# Minibinder design against the RNA-binding protein KhpA

The starting design is a helical minibinder of 77 residues, modelled with its first two helices against a helical face of the bacterial RNA-binding protein KhpA. All structures and effects on binding described here come from computation, and none has been measured in a laboratory.

Target sequence: MEAIARTILEALVTAPDALRIECQEEDENRFKVSIQVDPVDVGKVIGKQGRTINAIRVVMKAAASKRQQQVNVELLT

Starting binder sequence: SSFEEFREAARDIFSIFRAVFKSLRSSHNKDLFEEIYDAFFSAFMAPAIESGAASEEEIQEAREEFEEFEEEFERAQ

Co-folded model of the target and the binder:
């Protein structure tokens, strides 16, 4: 899960050095992915009306579902 | 209109994932490429077609572009 999130966010942000992604297993086959970006990139990651961050969340949930896993994705501001 | 806003958001999201697929081609990570592409298609292409949020022409253009990236990735293997 972390690799998918990293690939997406690295393609999106202007300050990849500030990009931090943590993946924590909360239960068997259930993960939480926490994302931090430089404040300058927060608006870009969220997107208009939150459409970008929601798109990222939906893609990651679809990928996890194919592995019979669940994922929660949050952007830490 | 709200439909026009959804169409613009869909194009923004396709642009983001275009950059993602270019990055994956550079890394030669075929498994991750396929996983993200399948998830992206399931999350956005299929629902956009069903809901009418994007025109068939816009969807076909995006599909052709992603097929082009997949072909370039296979050639680079």
């Amino acid at each position: 899960m972390e690799a998918i999130a990293r690939t997406i966010l690295e393609a999106l942000v202007t300050a990849p050095d500030a990009l931090r992604i943590e993946c924590q297993e909360e239960d068997e086959n259930r993960f939480k992915v926490s994302i931090q970006v430089d404040p300058v990139d927060v608006g870009k990651v969220i997107g208009k009306q939150g459409r970008t961050i929601n798109a990222i969340r939906v893609v990651m949930k679809a990928a996890a579902s194919k592995r019979q896993q669940q994922v929660n994705v949050e952007l830490l501001t | 209109s709200s439909f026009e806003e959804f169409r613009e958001a869909a194009r923004d999201i396709f642009s983001i994932f275009r950059a993602v697929f270019k990055s994956l081609r550079s890394s030669h990570n075929k498994d991750l490429f396929e996983e993200i592409y399948d998830a992206f298609f399931s999350a956005f292409m299929a629902p956009a077609i069903e809901s009418g949020a994007a025109s068939e022409e816009e969807i076909q253009e995006a599909r052709e572009e992603f097929e082009e990236f997949e072909e370039e990735f296979e050639r680079a293997q």

On binder helix 1, Ile13 and Ile16 rest on the target's Ala55 and Thr52, respectively. Phe17 and Val20 meet target Ile8, with Phe17 also reaching Val59, and Leu24 lies against target Thr7. On binder helix 2, Leu32, Glu35 and Ile36 gather around target Ile4, while Ala39 covers the target's Ala62 and Ala63, and Ala43 covers its Val58 and Val59. Binder Glu35 and Asp38 form salt bridges with target Arg67 and Lys66, respectively. Each trial makes its replacements in the template, the best design up to that point.

Trial 1. L24I changes the helix 1 leucine that lies against target Thr7. With L24I introduced, the predicted affinity of the binder for the target falls. The variant has no reliable pose, so its contacts cannot be read. Isoleucine is as large and hydrophobic as leucine but branches at the beta carbon, which may suit this helical position less well. The template stays as it is.

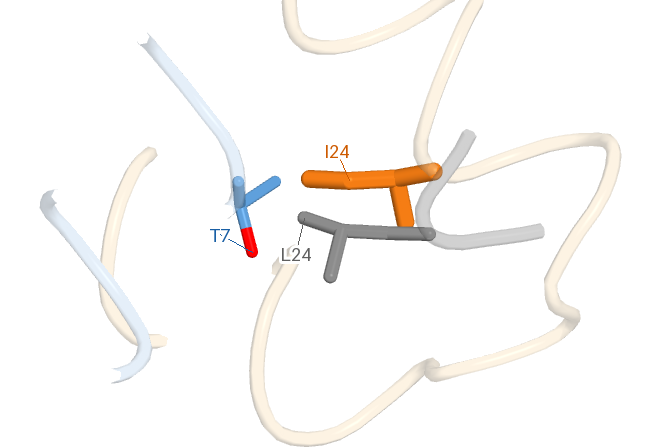
L24I beside target Thr7, with the old side chain in gray, the new one in orange and the target in blue. Throughout, dashed lines are the polar contacts of just the one model drawn; only those that persist from model to model count as bonds in the text.

Trial 2. V20I/I36M/A39R alters binder Val20, which touches target Ile8; Ile36, which touches target Ile4 and Thr7; and Ala39, which covers target Ala62 and Ala63. In the model, the combination appears to impair binding, and no dependable pose emerges. Arg39 would bring a long, positive side chain to a nonpolar patch near target Lys66 and Arg67. That is a plausible cost, but the other two replacements could also be responsible. None is kept.

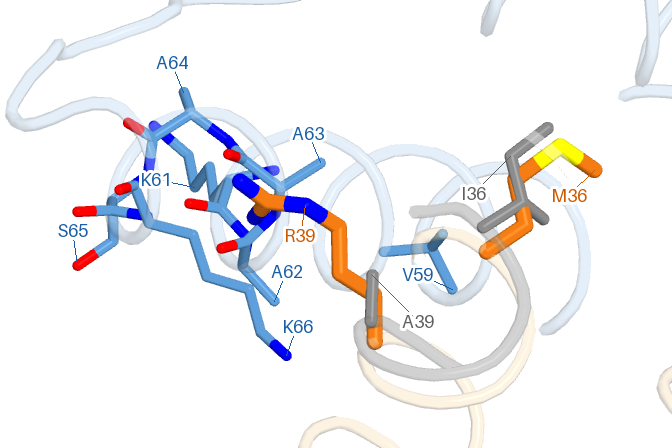
A39R and I36M laid onto the earlier design's pose, near target residues including Val59, Ala62, Ala63 and Lys66.

Trial 3. F17L/A19L/A39N replaces binder Phe17, which sits on target Ile8 and Val59; Ala19, which grazes target Ala11; and again Ala39, over target Ala62 and Ala63. This binder is predicted to hold the target less avidly than the template, and its placement is uncertain. Leu17 may leave space that the ring filled, and Asn39 may bury an amide with no hydrogen-bonding partner, though the effects cannot be separated. The template is unchanged.

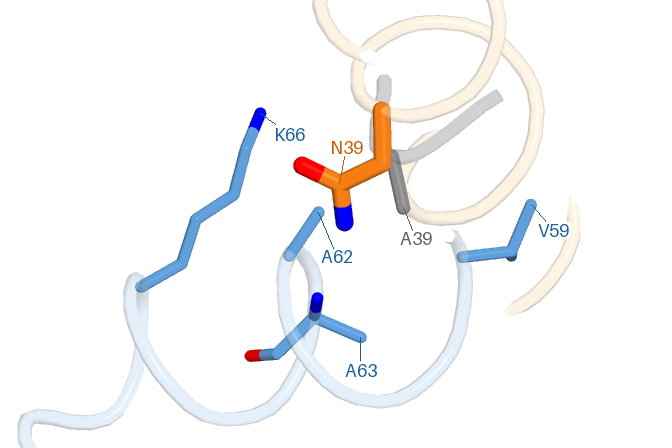
A39N laid onto the earlier design's pose, with target Val59, Ala62, Ala63 and Lys66.

Trial 4. F17W/L24H/F44I changes binder Phe17, on target Ile8 and Val59, together with Leu24, on target Thr7, and Phe44, which has no persistent contact with the target. With these introduced, the computed affinity drops, and the model cannot place the binder with confidence. Both a smaller and a larger residue at position 17 have now appeared in variants that fare worse. This could reflect a close fit for phenylalanine, but neither was tested alone. The set is dropped.

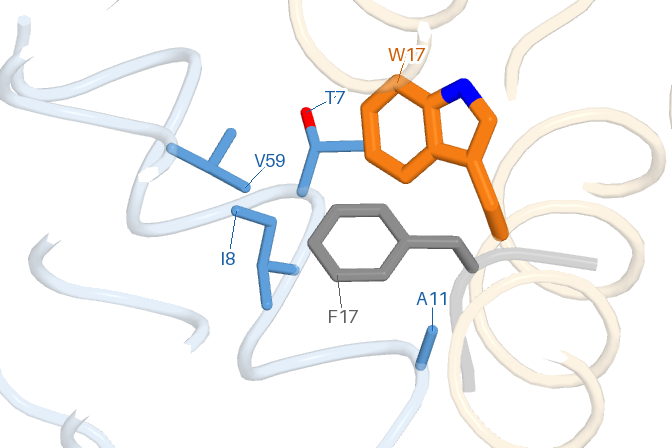
F17W laid onto the earlier design's pose, among target Thr7, Ile8, Ala11 and Val59.

Trial 5. S23R replaces a helix 1 serine that makes no lasting contact with the target. The replacement appears to improve predicted binding. Arg23 lies against target Glu10 and Ala11, which the short serine did not reach. Its aliphatic stem probably extends the packed surface, while its positive tip suits the neighboring glutamate, and later models show a salt bridge between the two. The variant becomes the template.

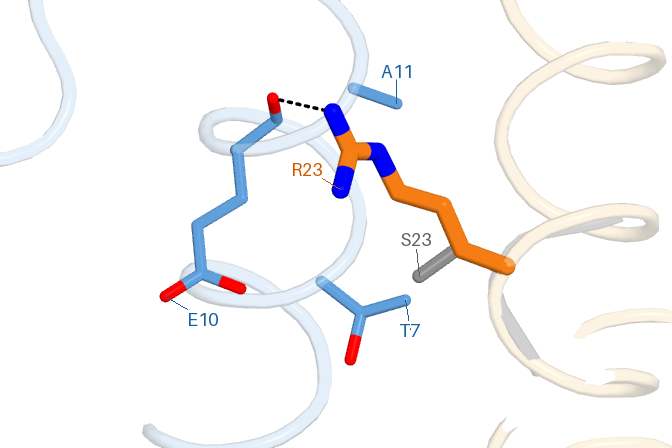
S23R with target Thr7, Glu10 and Ala11.

Trial 6. I16L changes a helix 1 isoleucine that, in the current template, touches target Leu12 and Thr52. The binder with I16L is expected to bind more avidly than the template. Leu16 keeps Leu12, leaves Thr52 and reaches target Ile8, Ala55 and Ile56. Elsewhere, binder Asp12 now rests on target Arg51, and binder Phe40 meets target Ile8 and Val59. Branching farther from the backbone seems to let leucine enter this hydrophobic pocket more fully, which may seat both helices more closely. I16L is carried forward.

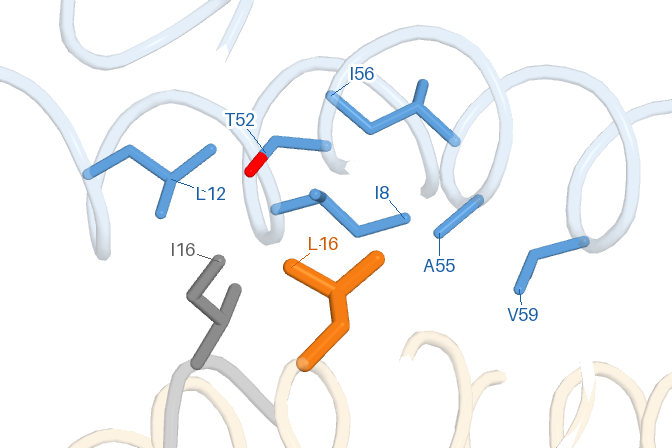
I16L among target Ile8, Leu12, Thr52, Ala55, Ile56 and Val59.

Trial 7. F21A removes the ring of a helix 1 phenylalanine that has no regular contact with the target. With F21A introduced, the predicted affinity falls sharply, and the binder loses its well-defined pose. Target contacts do not explain this. The ring may support the binder's own core and hold the interface helices in position. Phe21 stays.

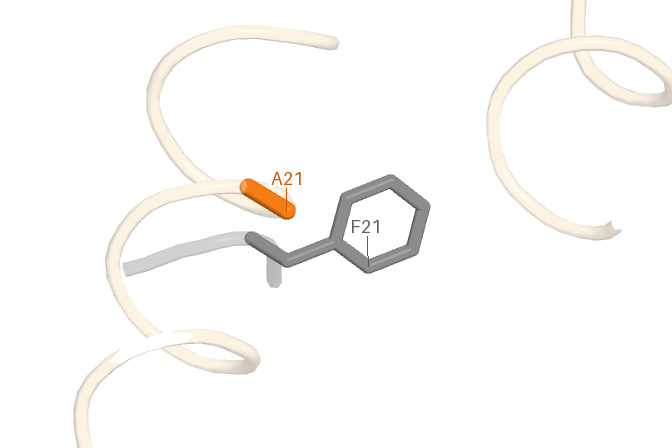
F21A, with no target residue close enough to be drawn.

Trial 8. L24M/I36T changes two binder residues that meet target Thr7: Leu24 on helix 1, and Ile36 on helix 2, which also touches target Ile4. The pair appears to impair modelled binding severely and yields no trustworthy pose. Threonine is smaller and more polar than isoleucine and may cover Ile4 poorly, while methionine is more flexible than leucine. Either could loosen this end of the interface, and neither is kept.

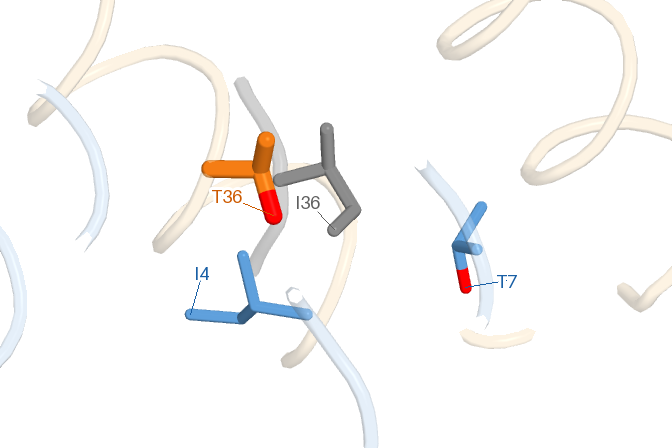
I36T beside target Ile4 and Thr7.

Trial 9. A39I/E58D replaces binder Ala39, which now touches only target Ala63, and Glu58, a helix 3 residue with no sustained target contact. By prediction, this binder should bind more avidly than the template. Ile39 spans target Ile4, Val59, Ala63 and Lys66, while Asp58 stays out of the interface. Binder Val20 gains target Ala11 and binder Ser42 hydrogen-bonds to target Lys66, although binder Leu24 loses Thr7. Filling nonpolar space that alanine left open is the likeliest explanation, but A39I is not tested alone. Both replacements enter the template.

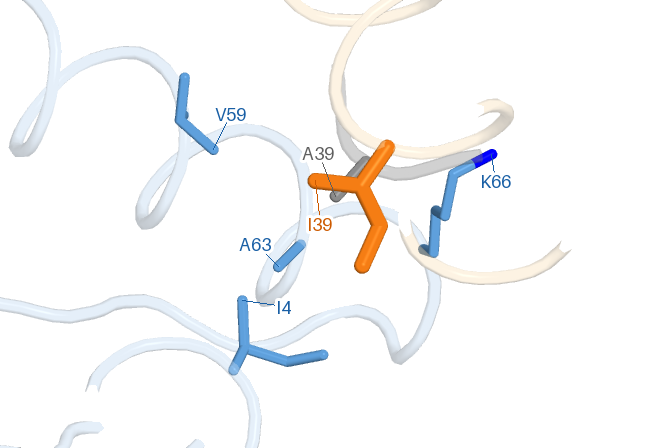
A39I among target Ile4, Val59, Ala63 and Lys66.

Trial 10. I36M/E64R replaces binder Ile36, on target Ile4 and Thr7, and reverses the charge of helix 3 Glu64, which does not steadily touch the target. With the pair introduced, the computed affinity drops steeply, and no convincing pose remains. Every variant lacking Ile36 has fared worse, which suggests that its compact, branched shape matters here. Each also carried other replacements, however, and Arg64 could disturb the binder itself. The template is retained.

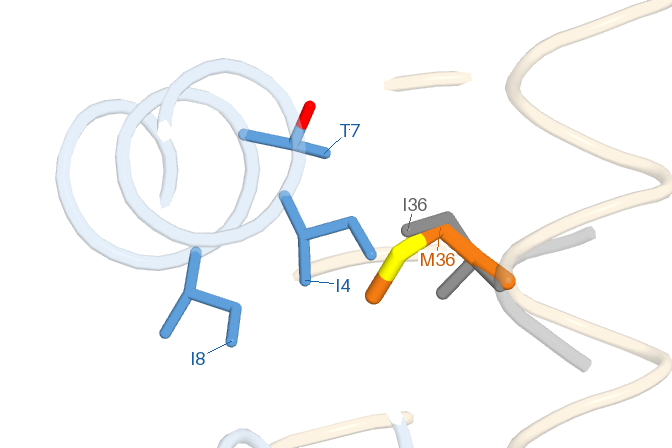
I36M with target Ile4, Thr7 and Ile8.

Trial 11. D12V/I39Y changes binder Asp12, which rests on target Arg51 and forms a salt bridge with it, and Ile39, which touches target Ile4, Val59, Ala63 and Lys66. The combination appears to weaken predicted binding greatly, leaving the pose unresolved. Valine cannot make the salt bridge, and tyrosine may be too bulky for a space that accommodates isoleucine. Either or both could account for the result, and both are discarded.

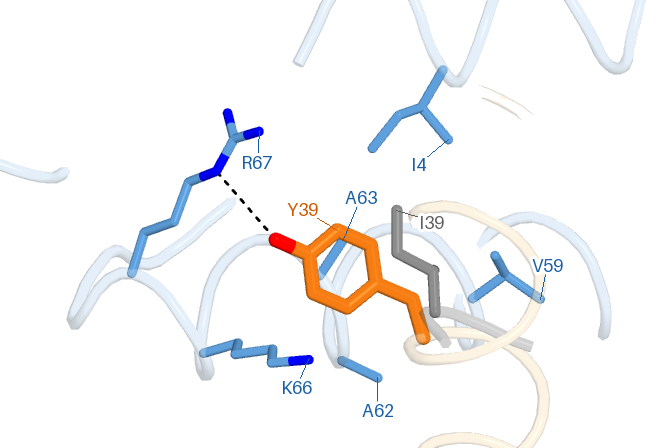
I39Y surrounded by target Ile4, Val59, Ala62, Ala63, Lys66 and Arg67.

Trial 12. S15K/P47V/E50R replaces binder Ser15 on helix 1 and Pro47 and Glu50 on helix 2, none of which keeps a contact with the target. This binder is predicted to bind far more avidly than the template. Val47 only brushes target Val58, and Lys15 and Arg50 make no stable target contact. Binder Ile13 actually loses target Val58, and binder Ile39 and Ser42 both lose target Lys66, so the contacts do not explain the gain. Removing a proline may steady helix 2, or the binder's less negative charge may help, but no single replacement can be credited. All three are carried forward.

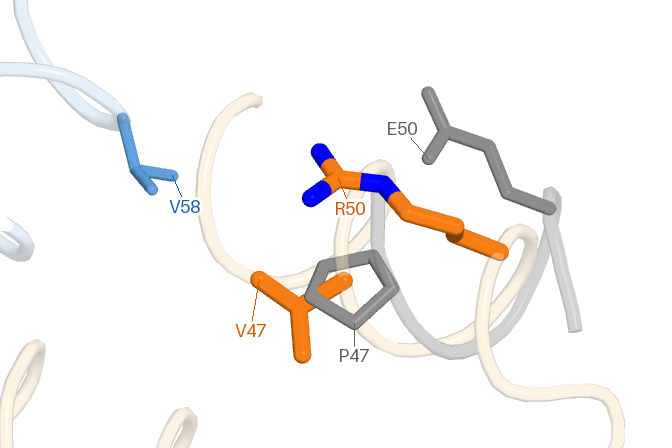
P47V and E50R, with target Val58.

Trial 13. R23H/E35Q/I39V alters binder Arg23, which lies on target Glu10 and Ala11 and is salt-bridged to Glu10; Glu35, which lies on target Ile4 and is salt-bridged to Arg67; and Ile39, on target Ile4, Val59 and Ala63. With these introduced, the predicted affinity holds about steady. The new residues pack against the same partners, but both salt bridges disappear. Binder Leu24 regains target Thr7, and binder Ser42 regains its hydrogen bond to target Lys66. Packing may matter more than charge pairing at these positions, or the regained contacts may offset the losses. The template stays.

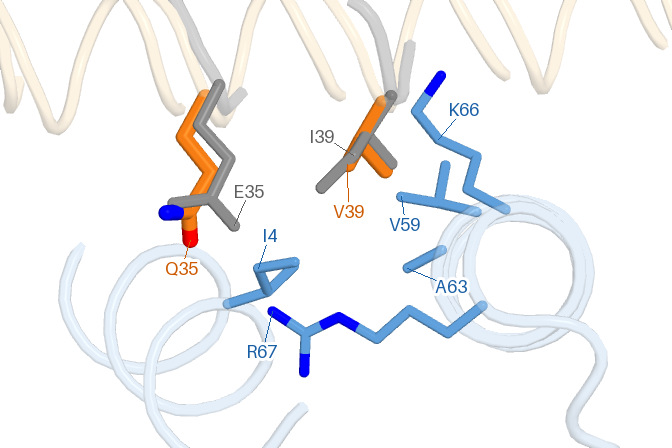
I39V and E35Q with target Ile4, Val59, Ala63, Lys66 and Arg67.

Trial 14. E8W replaces a helix 1 glutamate that only skims target Arg51. In the model, E8W appears to impair binding. Trp8 does pack against Arg51, so the added contact does not account for the result. A large hydrophobic ring may be awkward at this edge of the interface. It is not kept.

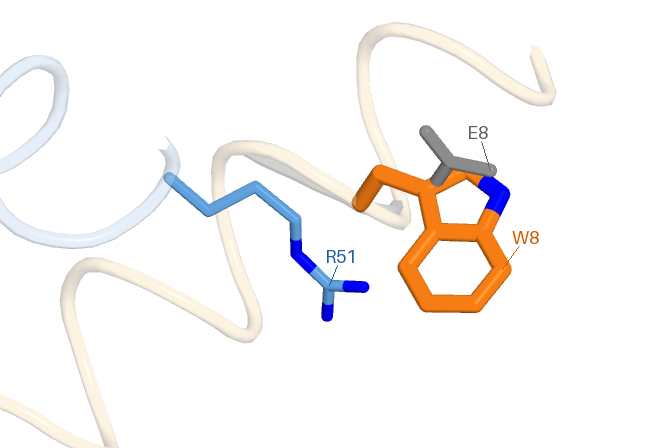
E8W beside target Arg51.

Trial 15. H28K changes a histidine in the loop between binder helices 1 and 2 that has no consistent target contact. The binder with H28K is expected to bind about as avidly as the template. Lys28 also stays clear of the target, which probably explains why the change matters little. His28 remains.

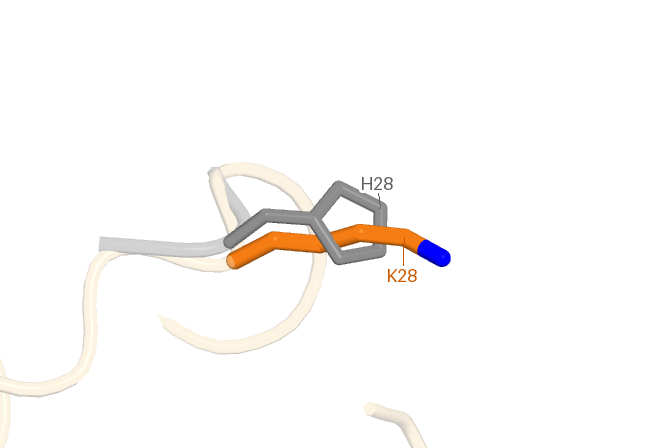
H28K, with no target residue near enough to be drawn.

Trial 16. E8R reverses the charge of binder Glu8, which lightly touches target Arg51. With E8R introduced, the computed affinity stays about level. Arg8 packs on Arg51 and brings a like charge close to it, so packing and repulsion may roughly cancel. Since arginine is tolerated, lost negative charge alone is unlikely to explain the tryptophan result. The template keeps Glu8.

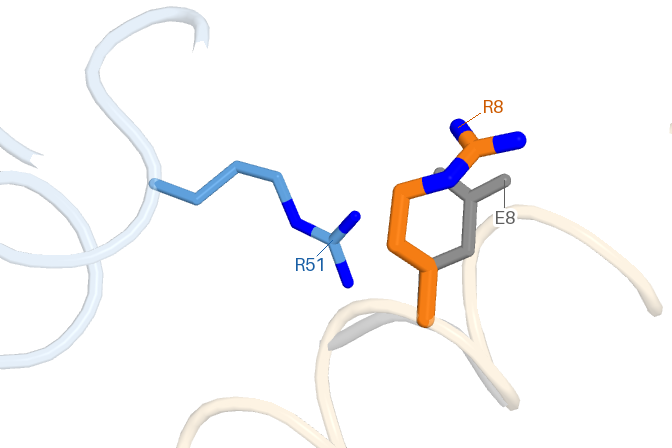
E8R beside target Arg51.

The best design overall comes from trial 12 and carries S15K/I16L/S23R/A39I/P47V/E50R/E58D. It is predicted to bind far better than the starting design, and its interface is modelled with confidence.

Final binder sequence: SSFEEFREAARDIFKLFRAVFKRLRSSHNKDLFEEIYDIFFSAFMAVAIRSGAASEEDIQEAREEFEEFEEEFERAQ

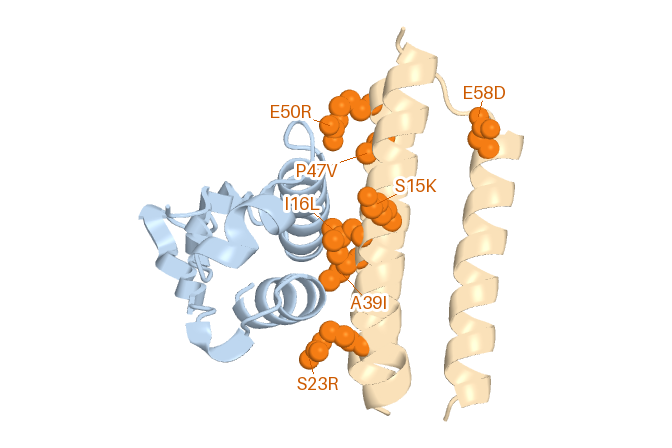
The whole final complex, with the target in pale blue, the binder in pale orange and the side chains that differ from the start as orange spheres.

For KhpA, the predictions favor closely fitted hydrophobic side chains across its helical face. On binder helix 1, position 16 prefers leucine to isoleucine in the pocket of target Ile8, Leu12, Ala55 and Ile56, and Val20 covers target Ile8 and Ala11. On helix 2, Ile36 meets target Ile4 and Thr7, Phe40 meets Ile8 and Val59, and Ala43 meets Val58 and Val59. Position 39 seems to suit a medium, branched residue, isoleucine or valine, against target Ile4, Val59 and Ala63.

Around this core, the favored design has Arg23 reaching target Glu10 and Ala11, and Asp12 resting on target Arg51, close to the like-charged binder Arg11. Binder Glu35 and Asp38 pair with target Arg67 and Lys66. The salt bridges from positions 23 and 35 appear less essential than the packing. The predictions also favor keeping Lys15, Val47 and Arg50 together, although they hardly touch the target.

The clearest things to avoid are alanine at binder position 21, isoleucine at 24 and tryptophan at 8, each predicted to weaken binding on its own. On less direct evidence from combined replacements, the predictions also argue against replacing Asp12, Phe17 or Ile36, and against arginine, asparagine or tyrosine at position 39.